The target is the holo-[acyl-carrier-protein] synthase from Zavarzinella, and the binder is an antibody Fv, numbered sequentially along each chain. All structures and outcomes below were computed by a prediction model; nothing was measured in an assay.

Target sequence: MDAVGLGTEIVECARVRAMIDEHAERFLTRVYTPDEVRYCQTRKNSTEHFAAIWAAKEAVFKALRVAGRGGAPWAQIEVEYRDDAPRVKVRGTIRQRMVEAGVGSILLTTAFSRHYATATAVALRAGAG

Starting binder sequence: VH: EVKLVESEGGLVQPGSSMKFSCTASGFTSEYGIDAWVRQVPGKGLEWVANINSDGKYIDYLDSLKSRFIISRDNAKNILYLQMSSLKSEDTATYYCARTLVSPKYMYWGQGTTLTVSS VL: DIVMTQSQKFMSTSVGDRVSVTCKASQNLDSVLAWYQQKPGQSPKALIYSASKRASGVPDRFTGSGSGTDFTLTINNVQSEDLAYFCQQYYSWPWTFGGGTKLEIK

In silico complex, binder last:
Amino acid sequence: MDAVGLGTEIVECARVRAMIDEHAERFLTRVYTPDEVRYCQTRKNSTEHFAAIWAAKEAVFKALRVAGRGGAPWAQIEVEYRDDAPRVKVRGTIRQRMVEAGVGSILLTTAFSRHYATATAVALRAGAG
Amino acid sequence: EVKLVESEGGLVQPGSSMKFSCTASGFTSEYGIDAWVRQVPGKGLEWVANINSDGKYIDYLDSLKSRFIISRDNAKNILYLQMSSLKSEDTATYYCARTLVSPKYMYWGQGTTLTVSS
Amino acid sequence: DIVMTQSQKFMSTSVGDRVSVTCKASQNLDSVLAWYQQKPGQSPKALIYSASKRASGVPDRFTGSGSGTDFTLTINNVQSEDLAYFCQQYYSWPWTFGGGTKLEIK
């Protein structure tokens, strides 16, 4: 099983809270899916989860080598937690980028503290068996 | 204009069931009505239940989750609260709401009163 | 759950006065706190978010201050329609409210 990309990201929780408070729907629709918003909103560590998911999307961009972008399509990456493990769903231009890069799946992990969230994404080769 | 309207409340006996609906109009957002909040006389406000757009993530006030069921009909833009085994402590004004993660953008219905009394 | 305490349930005041409503949280909220006004027969209305920022259309006679666990809503030039005020934390789910402070206008 071959890794063809790796990305990591750190996001400051206070910045995420500020973006939510100042822009709310505009920020949320730019970065998150509605399901991610509800998931985060119902967590004890709501802001930290928002930060972790945003970090995850940035880590995925890095793992797919999607650099230097204005208007990044964060909402085309959806992070879903099952048994406390994050999983990635992609659509639109991000799915197209995966195909172009020969990527079949993305492994993802996240962590956070009160002040920071981090994520790491590993892009795995498609069709390698 | 965003407008949230709860169905008519009522007076019921302990042990009864009741269902509230909330109809929303004027929304241009993917974030529709998603929550019930109640205001208990003498105790103030508390969140009753939340639901996401596809019903996948539901949360309840712990004391209510065995008796209350939140659901939604997205085609009609209606939010529901099914309440069973009602107790006198469920007497309250119930509000439906559209919540975002900031009170700055929260919308409230007008409120509907449930009285549970022998 | 985070407990929000408003120690004064009622406060007597007069039109034109300056009143301070206090709120204490059982945990550090940073500044993730809101203040609401409620008039009789109406749903709550947000006045302040992020502890000190006024919501749209809220007059500047309402000011919020504090961070951490101790928060204050200051109301200048109290008017006859200023009736009840609640604090709310939105730092951690479930969001919780203070018990409220009702102004008695003389």

## Variant 1: heavy-chain Y31H and L100T, light-chain S50G

As a result of heavy-chain Y31H and L100T with light-chain S50G, predicted affinity toward the target was lost, and the running best stayed as it was. Heavy-chain Tyr31, in CDR-H1, had packed on target Glu25, Thr29, Pro34 and Val37; His31 kept most of that and added a hydrogen bond to Thr29. In CDR-H3, Leu100 had packed on target Glu25 and Leu28, whereas Thr100 made only a backbone hydrogen bond to Gln41. Light-chain Ser50 (CDR-L2) had hydrogen-bonded to target Asp21. Glycine has no side chain to do so, which may be part of the reason.

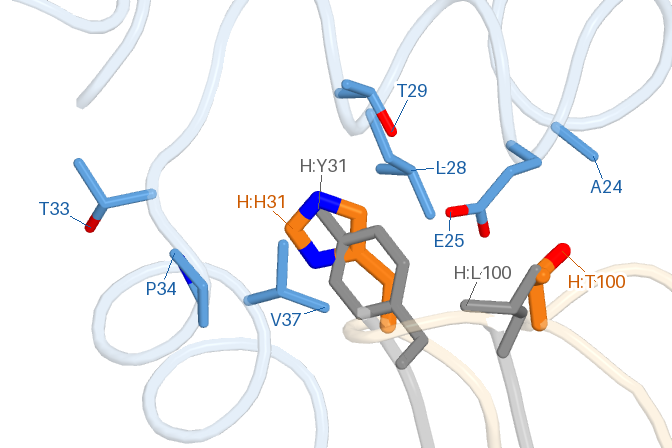
Heavy-chain Y31H and L100T, old side chains in gray and new in orange, beside target residues in blue, including Glu25, Leu28, Thr29, Pro34 and Val37. Only one of the repeated predictions is pictured each time, with dashes for its possible hydrogen bonds; a bond that most other predictions lack is treated as absent in the text.

## Variant 2: heavy-chain Y31F and L100F, light-chain W93Y

Heavy-chain Y31F and L100F with light-chain W93Y, against the target: predicted unfavorable, so nothing was carried forward. Phe31 still packed on target Thr29, Pro34 and Val37 and reached Tyr32 and Thr33 as well. Phe100 kept Glu25 and Leu28 and added Ala24. In CDR-L3, residue 93 moved from target Thr42 to Gln41. Away from the edits, heavy-chain Asp34 lost its salt bridge with target Arg38, and Asn52 its hydrogen bond to Asp35. The edited positions stayed well packed, so the contacts do not clearly explain the result.

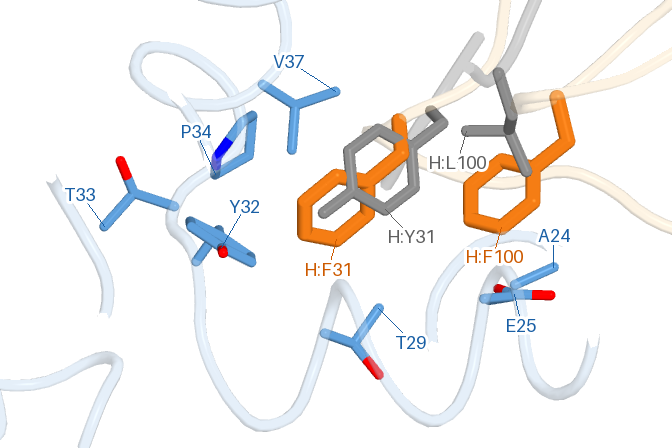
Heavy-chain Y31F and L100F beside target Ala24, Glu25, Thr29, Pro34 and Val37.

## Variant 3: heavy-chain V101L, light-chain S50T and Y91K

Against the target, the variant with heavy-chain V101L and light-chain S50T and Y91K was predicted to perform about on par with the running best, which was kept. Heavy-chain Leu101 (CDR-H3) held the backbone hydrogen bond to target Arg17 and the packing on Leu28, Gln41 and Phe50, but left Ile20. Light-chain Thr50 kept the hydrogen bond to Asp21, having a hydroxyl as serine does. Light-chain Tyr91 (CDR-L3) had packed on and hydrogen-bonded to target Arg114; Lys91 formed a salt bridge with Glu48 instead. Charge probably drove that switch, since lysine is repelled by arginine and drawn to glutamate.

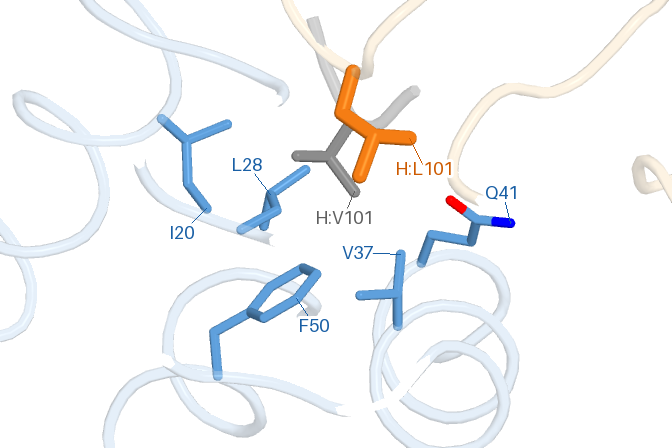
Heavy-chain V101L beside target Ile20, Leu28, Val37, Gln41 and Phe50.

## Variant 4: heavy-chain Y57H and Y105R, light-chain V32Y

In the presence of heavy-chain Y57H and Y105R with light-chain V32Y, predicted binding to the target appeared enhanced, and all three substitutions were carried forward. Heavy-chain Tyr57 (CDR-H2) had packed on target Tyr39; His57 sat only lightly against Thr42. Tyr105 (CDR-H3) had packed on His23 and Ala24 and hydrogen-bonded to the backbone of Glu22, while Arg105 packed on Ala24 alone. Light-chain Val32 (CDR-L1) had packed on target Arg17, and Tyr32 packed on both Arg17 and Thr47. The larger tyrosine side chain plausibly helped, though the three were never separated. Elsewhere, heavy-chain Asp54 took over the salt bridge with Arg38 that Asp34 gave up.

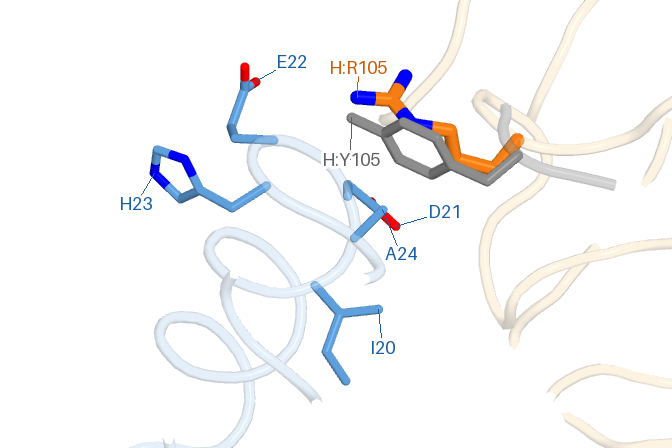
Heavy-chain Y105R beside target Ile20, Asp21, Glu22, His23 and Ala24.

## Variant 5: heavy-chain G32A, L100V and P103S

Against the running best, heavy-chain G32A, L100V and P103S together likely lost on binding, and by a large predicted margin; none was kept. Before the change, all three residues touched the target only lightly: Gly32 near Gln41, Leu100 near Glu25 and Leu28, and Pro103 near Asp21. Afterwards the model could not place the binder with confidence, so there are no new contacts to compare. Proline stiffens a loop more than serine does, so a looser CDR-H3 is one possible reason, but the substitutions came together.

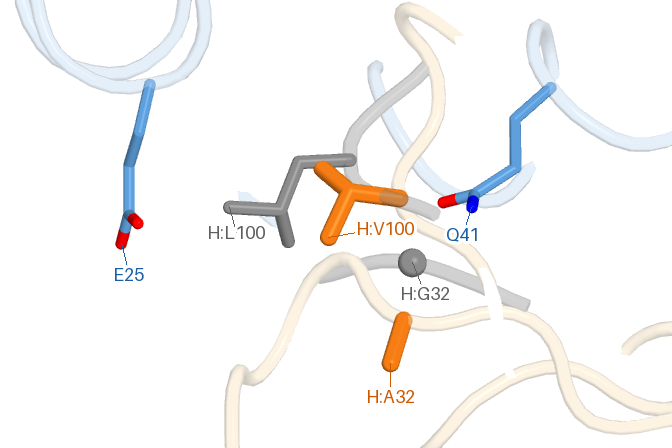
Heavy-chain G32A and L100V beside target Glu25 and Gln41.

## Variant 6: light-chain D30G, Y91F and S92N

As a result of light-chain D30G, Y91F and S92N, predicted affinity toward the target was lost, and the running best stood. Asp30 (CDR-L1) had formed a salt bridge with target Arg114, which Gly30 could not. Tyr91 had hydrogen-bonded to Glu48 and Arg114; Phe91 only packed on Arg114. Asn92 packed on Lys44 and moved the side-chain hydrogen bond from the backbone of Lys44 to that of Asn45. The loss of polar groups at 30 and 91 is a likely reason.

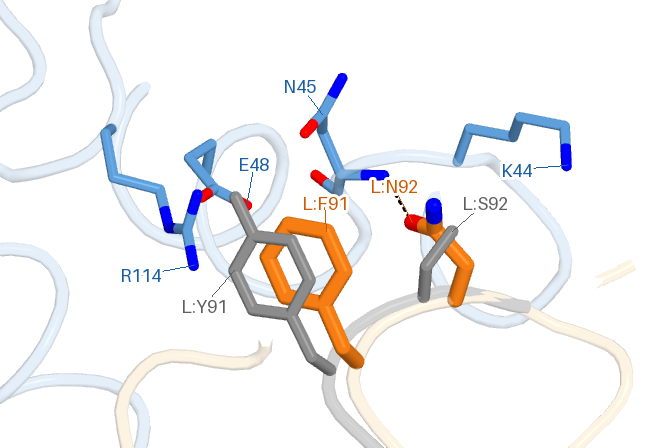
Light-chain Y91F and S92N beside target Lys44, Asn45, Glu48 and Arg114.

## Variant 7: heavy-chain Y31R, G32E and D54E

Heavy-chain Y31R, G32E and D54E, against the target: about no predicted effect, and the running best was retained. Arg31 kept the packing on target Thr29, Pro34 and Val37, and added Leu28 and a hydrogen bond to the backbone of Tyr32. Glu32 made no steady contact. Asp54 had paired with Arg38, but Glu54 lay near the like-charged Asp35. Heavy-chain Asn52 and His57 now packed on Arg38, which may have offset that loss.

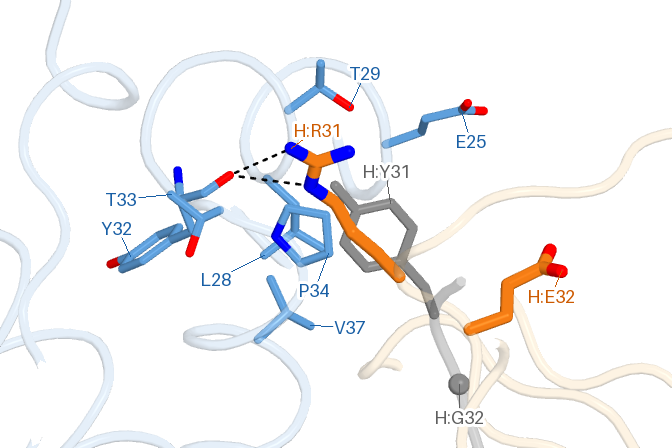
Heavy-chain Y31R and G32E beside target Glu25, Leu28, Thr29, Pro34 and Val37.

## Variant 8: heavy-chain G32E and N52D, light-chain Y49A

Against the target, the variant with heavy-chain G32E and N52D and light-chain Y49A was predicted to perform worse than the running best, which did not change. Glu32 again found no steady contact, while Asp52 (CDR-H2) packed on target Arg38. Light-chain Tyr49, a framework residue, had packed on Asp21 and Glu22 and hydrogen-bonded to Glu22; Ala49 did neither. Alanine lacks both the ring and the hydroxyl, so this position is a reasonable suspect.

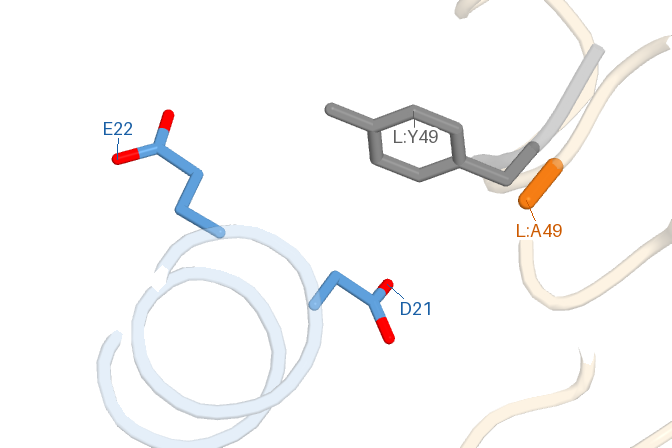
Light-chain Y49A beside target Asp21 and Glu22.

## Variant 9: light-chain L29I, K53S and S92L

In the presence of light-chain L29I, K53S and S92L, predicted binding to the target appeared greatly diminished, and the running best remained. Leu29 had only brushed target Arg114, Lys53 had formed a salt bridge with Glu22, and Ser92 had hydrogen-bonded to the backbone of Lys44. The new complex had no reliable pose to read. Leucine's side chain cannot hydrogen-bond, so S92L may have contributed, but the variant does not isolate it.

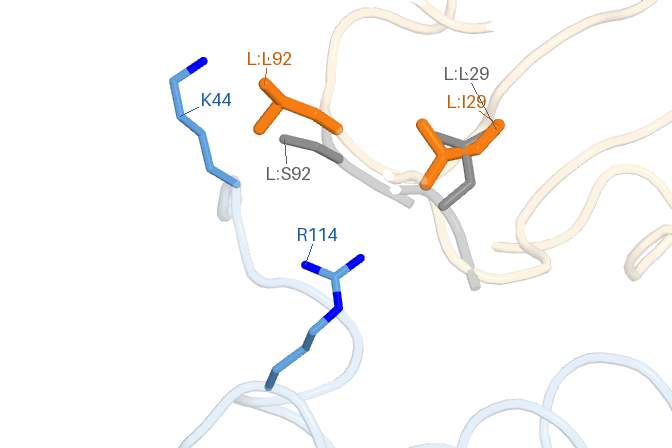
Light-chain L29I and S92L, laid onto the earlier design's pose, beside target Lys44 and Arg114.

## Variant 10: heavy-chain S102F, light-chain D30E and Y49N

Against the running best, heavy-chain S102F with light-chain D30E and Y49N likely lost on binding, again by a large predicted margin, and was set aside. Ser102 (CDR-H3) had packed on and hydrogen-bonded to target Asp21, Asp30 had paired with Arg114, and Tyr49 had held Asp21 and Glu22. All three replacements ended without steady contact, even Glu30, which kept its charge. Phenylalanine is much bulkier than serine, so it may have displaced the loop.

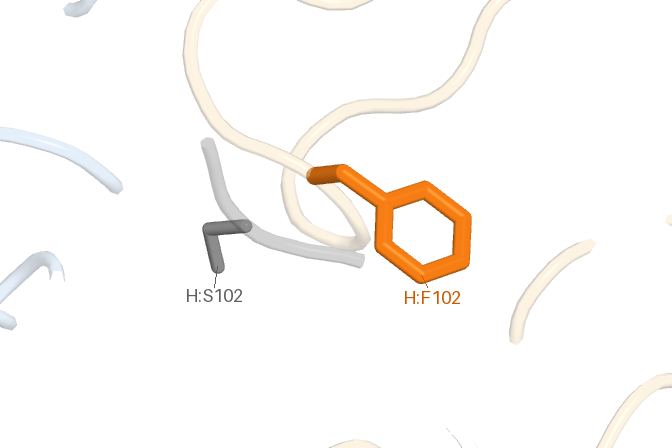
Heavy-chain S102F, with the old binder laid onto the new pose and no target residue close enough to be drawn.

## Variant 11: heavy-chain N52D, light-chain D30N and Y91S

As a result of heavy-chain N52D with light-chain D30N and Y91S, predicted affinity toward the target was gained, and all three were carried forward. Asp52, like Asn52, sat lightly against target Arg38. Light-chain Asn30 gave up the salt bridge with Arg114, but packed on that residue and hydrogen-bonded to its backbone and to Glu48. Ser91 used its own backbone to hydrogen-bond with Asn45 and Ser46. Neutral asparagine avoids the repulsion aspartate would meet near Glu48, a plausible part of the gain.

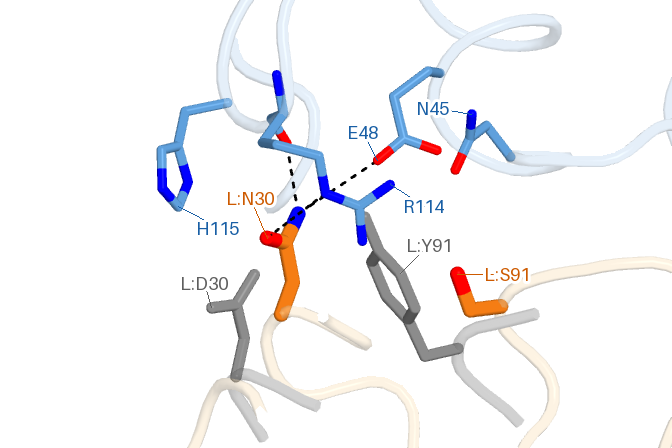
Light-chain D30N and Y91S beside target Asn45, Glu48, Arg114 and His115.

## Variant 12: heavy-chain G32S and I58T, light-chain W95Y

Heavy-chain G32S and I58T with light-chain W95Y, against the target: about no predicted effect, so the running best held. Gly32 had made a backbone hydrogen bond to target Gln41, which Ser32 lost. Position 58 made no steady contact before or after. Light-chain Trp95 (CDR-L3) had been idle too, but Tyr95 hydrogen-bonded to Ser46 and to the backbone of Gln41. Gains and losses may simply have balanced.

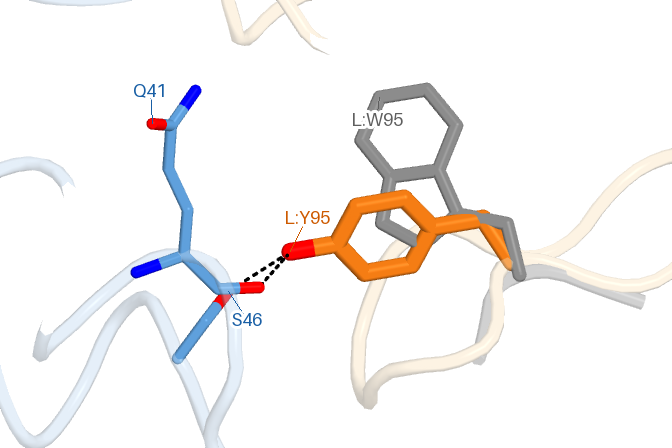
Light-chain W95Y beside target Gln41 and Ser46.

## Variant 13: heavy-chain I33V, L100M and K104L

Against the target, the variant with heavy-chain I33V, L100M and K104L was predicted to perform about on par with the running best, which was kept. Val33 packed on target Gln41 as Ile33 had, and Met100 packed on Glu25. Leu104 lost the salt bridge that Lys104 had made with Glu22. Light-chain Lys53 formed one with Glu22 instead, and this substitute positive charge may have softened the loss.

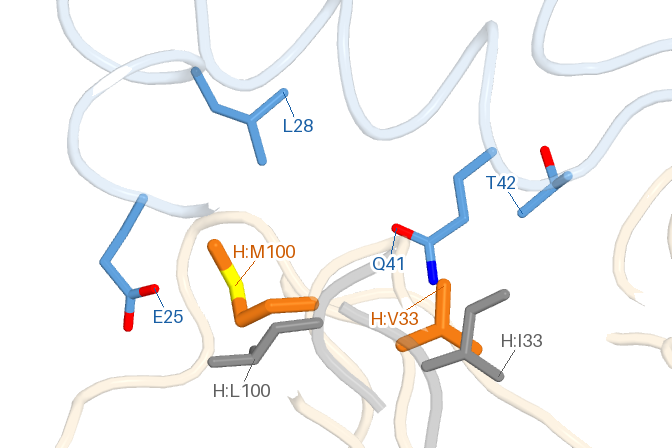
Heavy-chain I33V and L100M beside target Glu25, Leu28, Gln41 and Thr42.

## Variant 14: heavy-chain T99I, light-chain S91H and W95Y

In the presence of heavy-chain T99I with light-chain S91H and W95Y, predicted binding to the target appeared enhanced, and all three became part of the running best. Ile99 (CDR-H3) only grazed target Gln41, where Thr99 had made no steady contact. His91 packed on Asn45 and kept a backbone hydrogen bond with Ser46. Tyr95 again hydrogen-bonded to Ser46. The histidine ring offers more surface than serine, which may have helped, but credit cannot be divided.

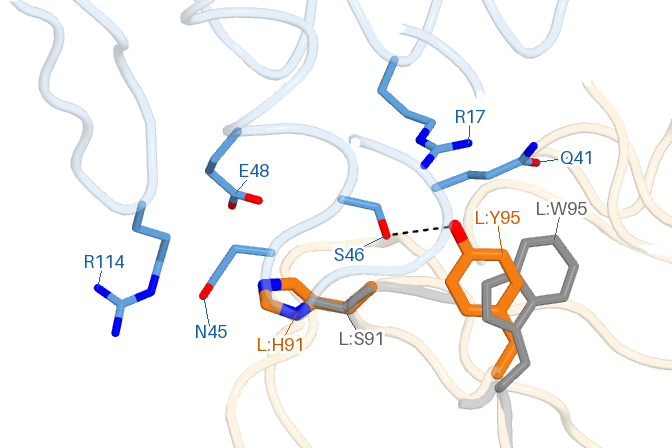
Light-chain S91H and W95Y beside target Gln41, Asn45, Ser46, Glu48 and Arg114.

## The overall best

Variant 14 was the overall best, predicted to bind far better than the starting design.

Final binder sequence: VH: EVKLVESEGGLVQPGSSMKFSCTASGFTSEYGIDAWVRQVPGKGLEWVANIDSDGKHIDYLDSLKSRFIISRDNAKNILYLQMSSLKSEDTATYYCARILVSPKRMYWGQGTTLTVSS VL: DIVMTQSQKFMSTSVGDRVSVTCKASQNLNSYLAWYQQKPGQSPKALIYSASKRASGVPDRFTGSGSGTDFTLTINNVQSEDLAYFCQQYHSWPYTFGGGTKLEIK

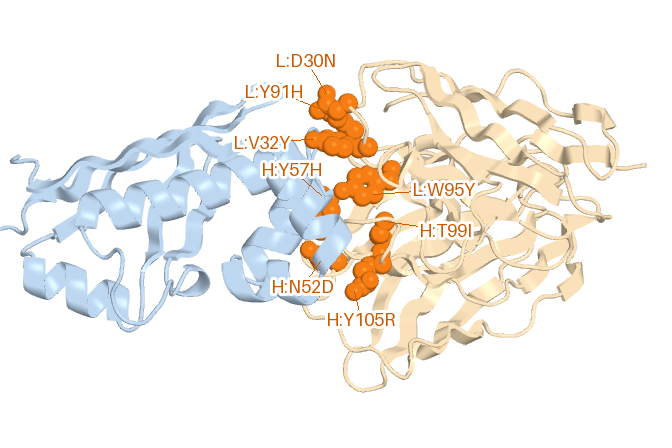
The whole final complex, with the target in pale blue, the binder in pale orange and the side chains that differ from the start as orange spheres.

## What this target wants from a binder

The predictions favor a heavy chain that packs on the target's helices. Position 31 needs a broad side chain against Thr29, Pro34 and Val37; tyrosine was never bettered, though arginine came in a variant on par. Position 100 favors leucine, with methionine tolerated, near Glu25 and Leu28. Position 101 suits valine or leucine. Aspartates at 52 and 54 suit Arg38, although Asp35 lies close by. Lys104 and Arg105 suit the acidic Glu22 and Glu25, but Lys104 seemed replaceable.

On the light chain, the predictions favor Tyr49 against Asp21 and Glu22, Tyr32 against Arg17 and Thr47, and Asn30 near Glu48 and Arg114. Serine or histidine at 91, Ser92 and Tyr95 suit the stretch from Lys44 to Ser46.

What to avoid is less certain, because substitutions came in groups. Losing variants included alanine or asparagine at light-chain 49, glycine or glutamate at 30, asparagine or leucine at 92, and phenylalanine at heavy-chain 102.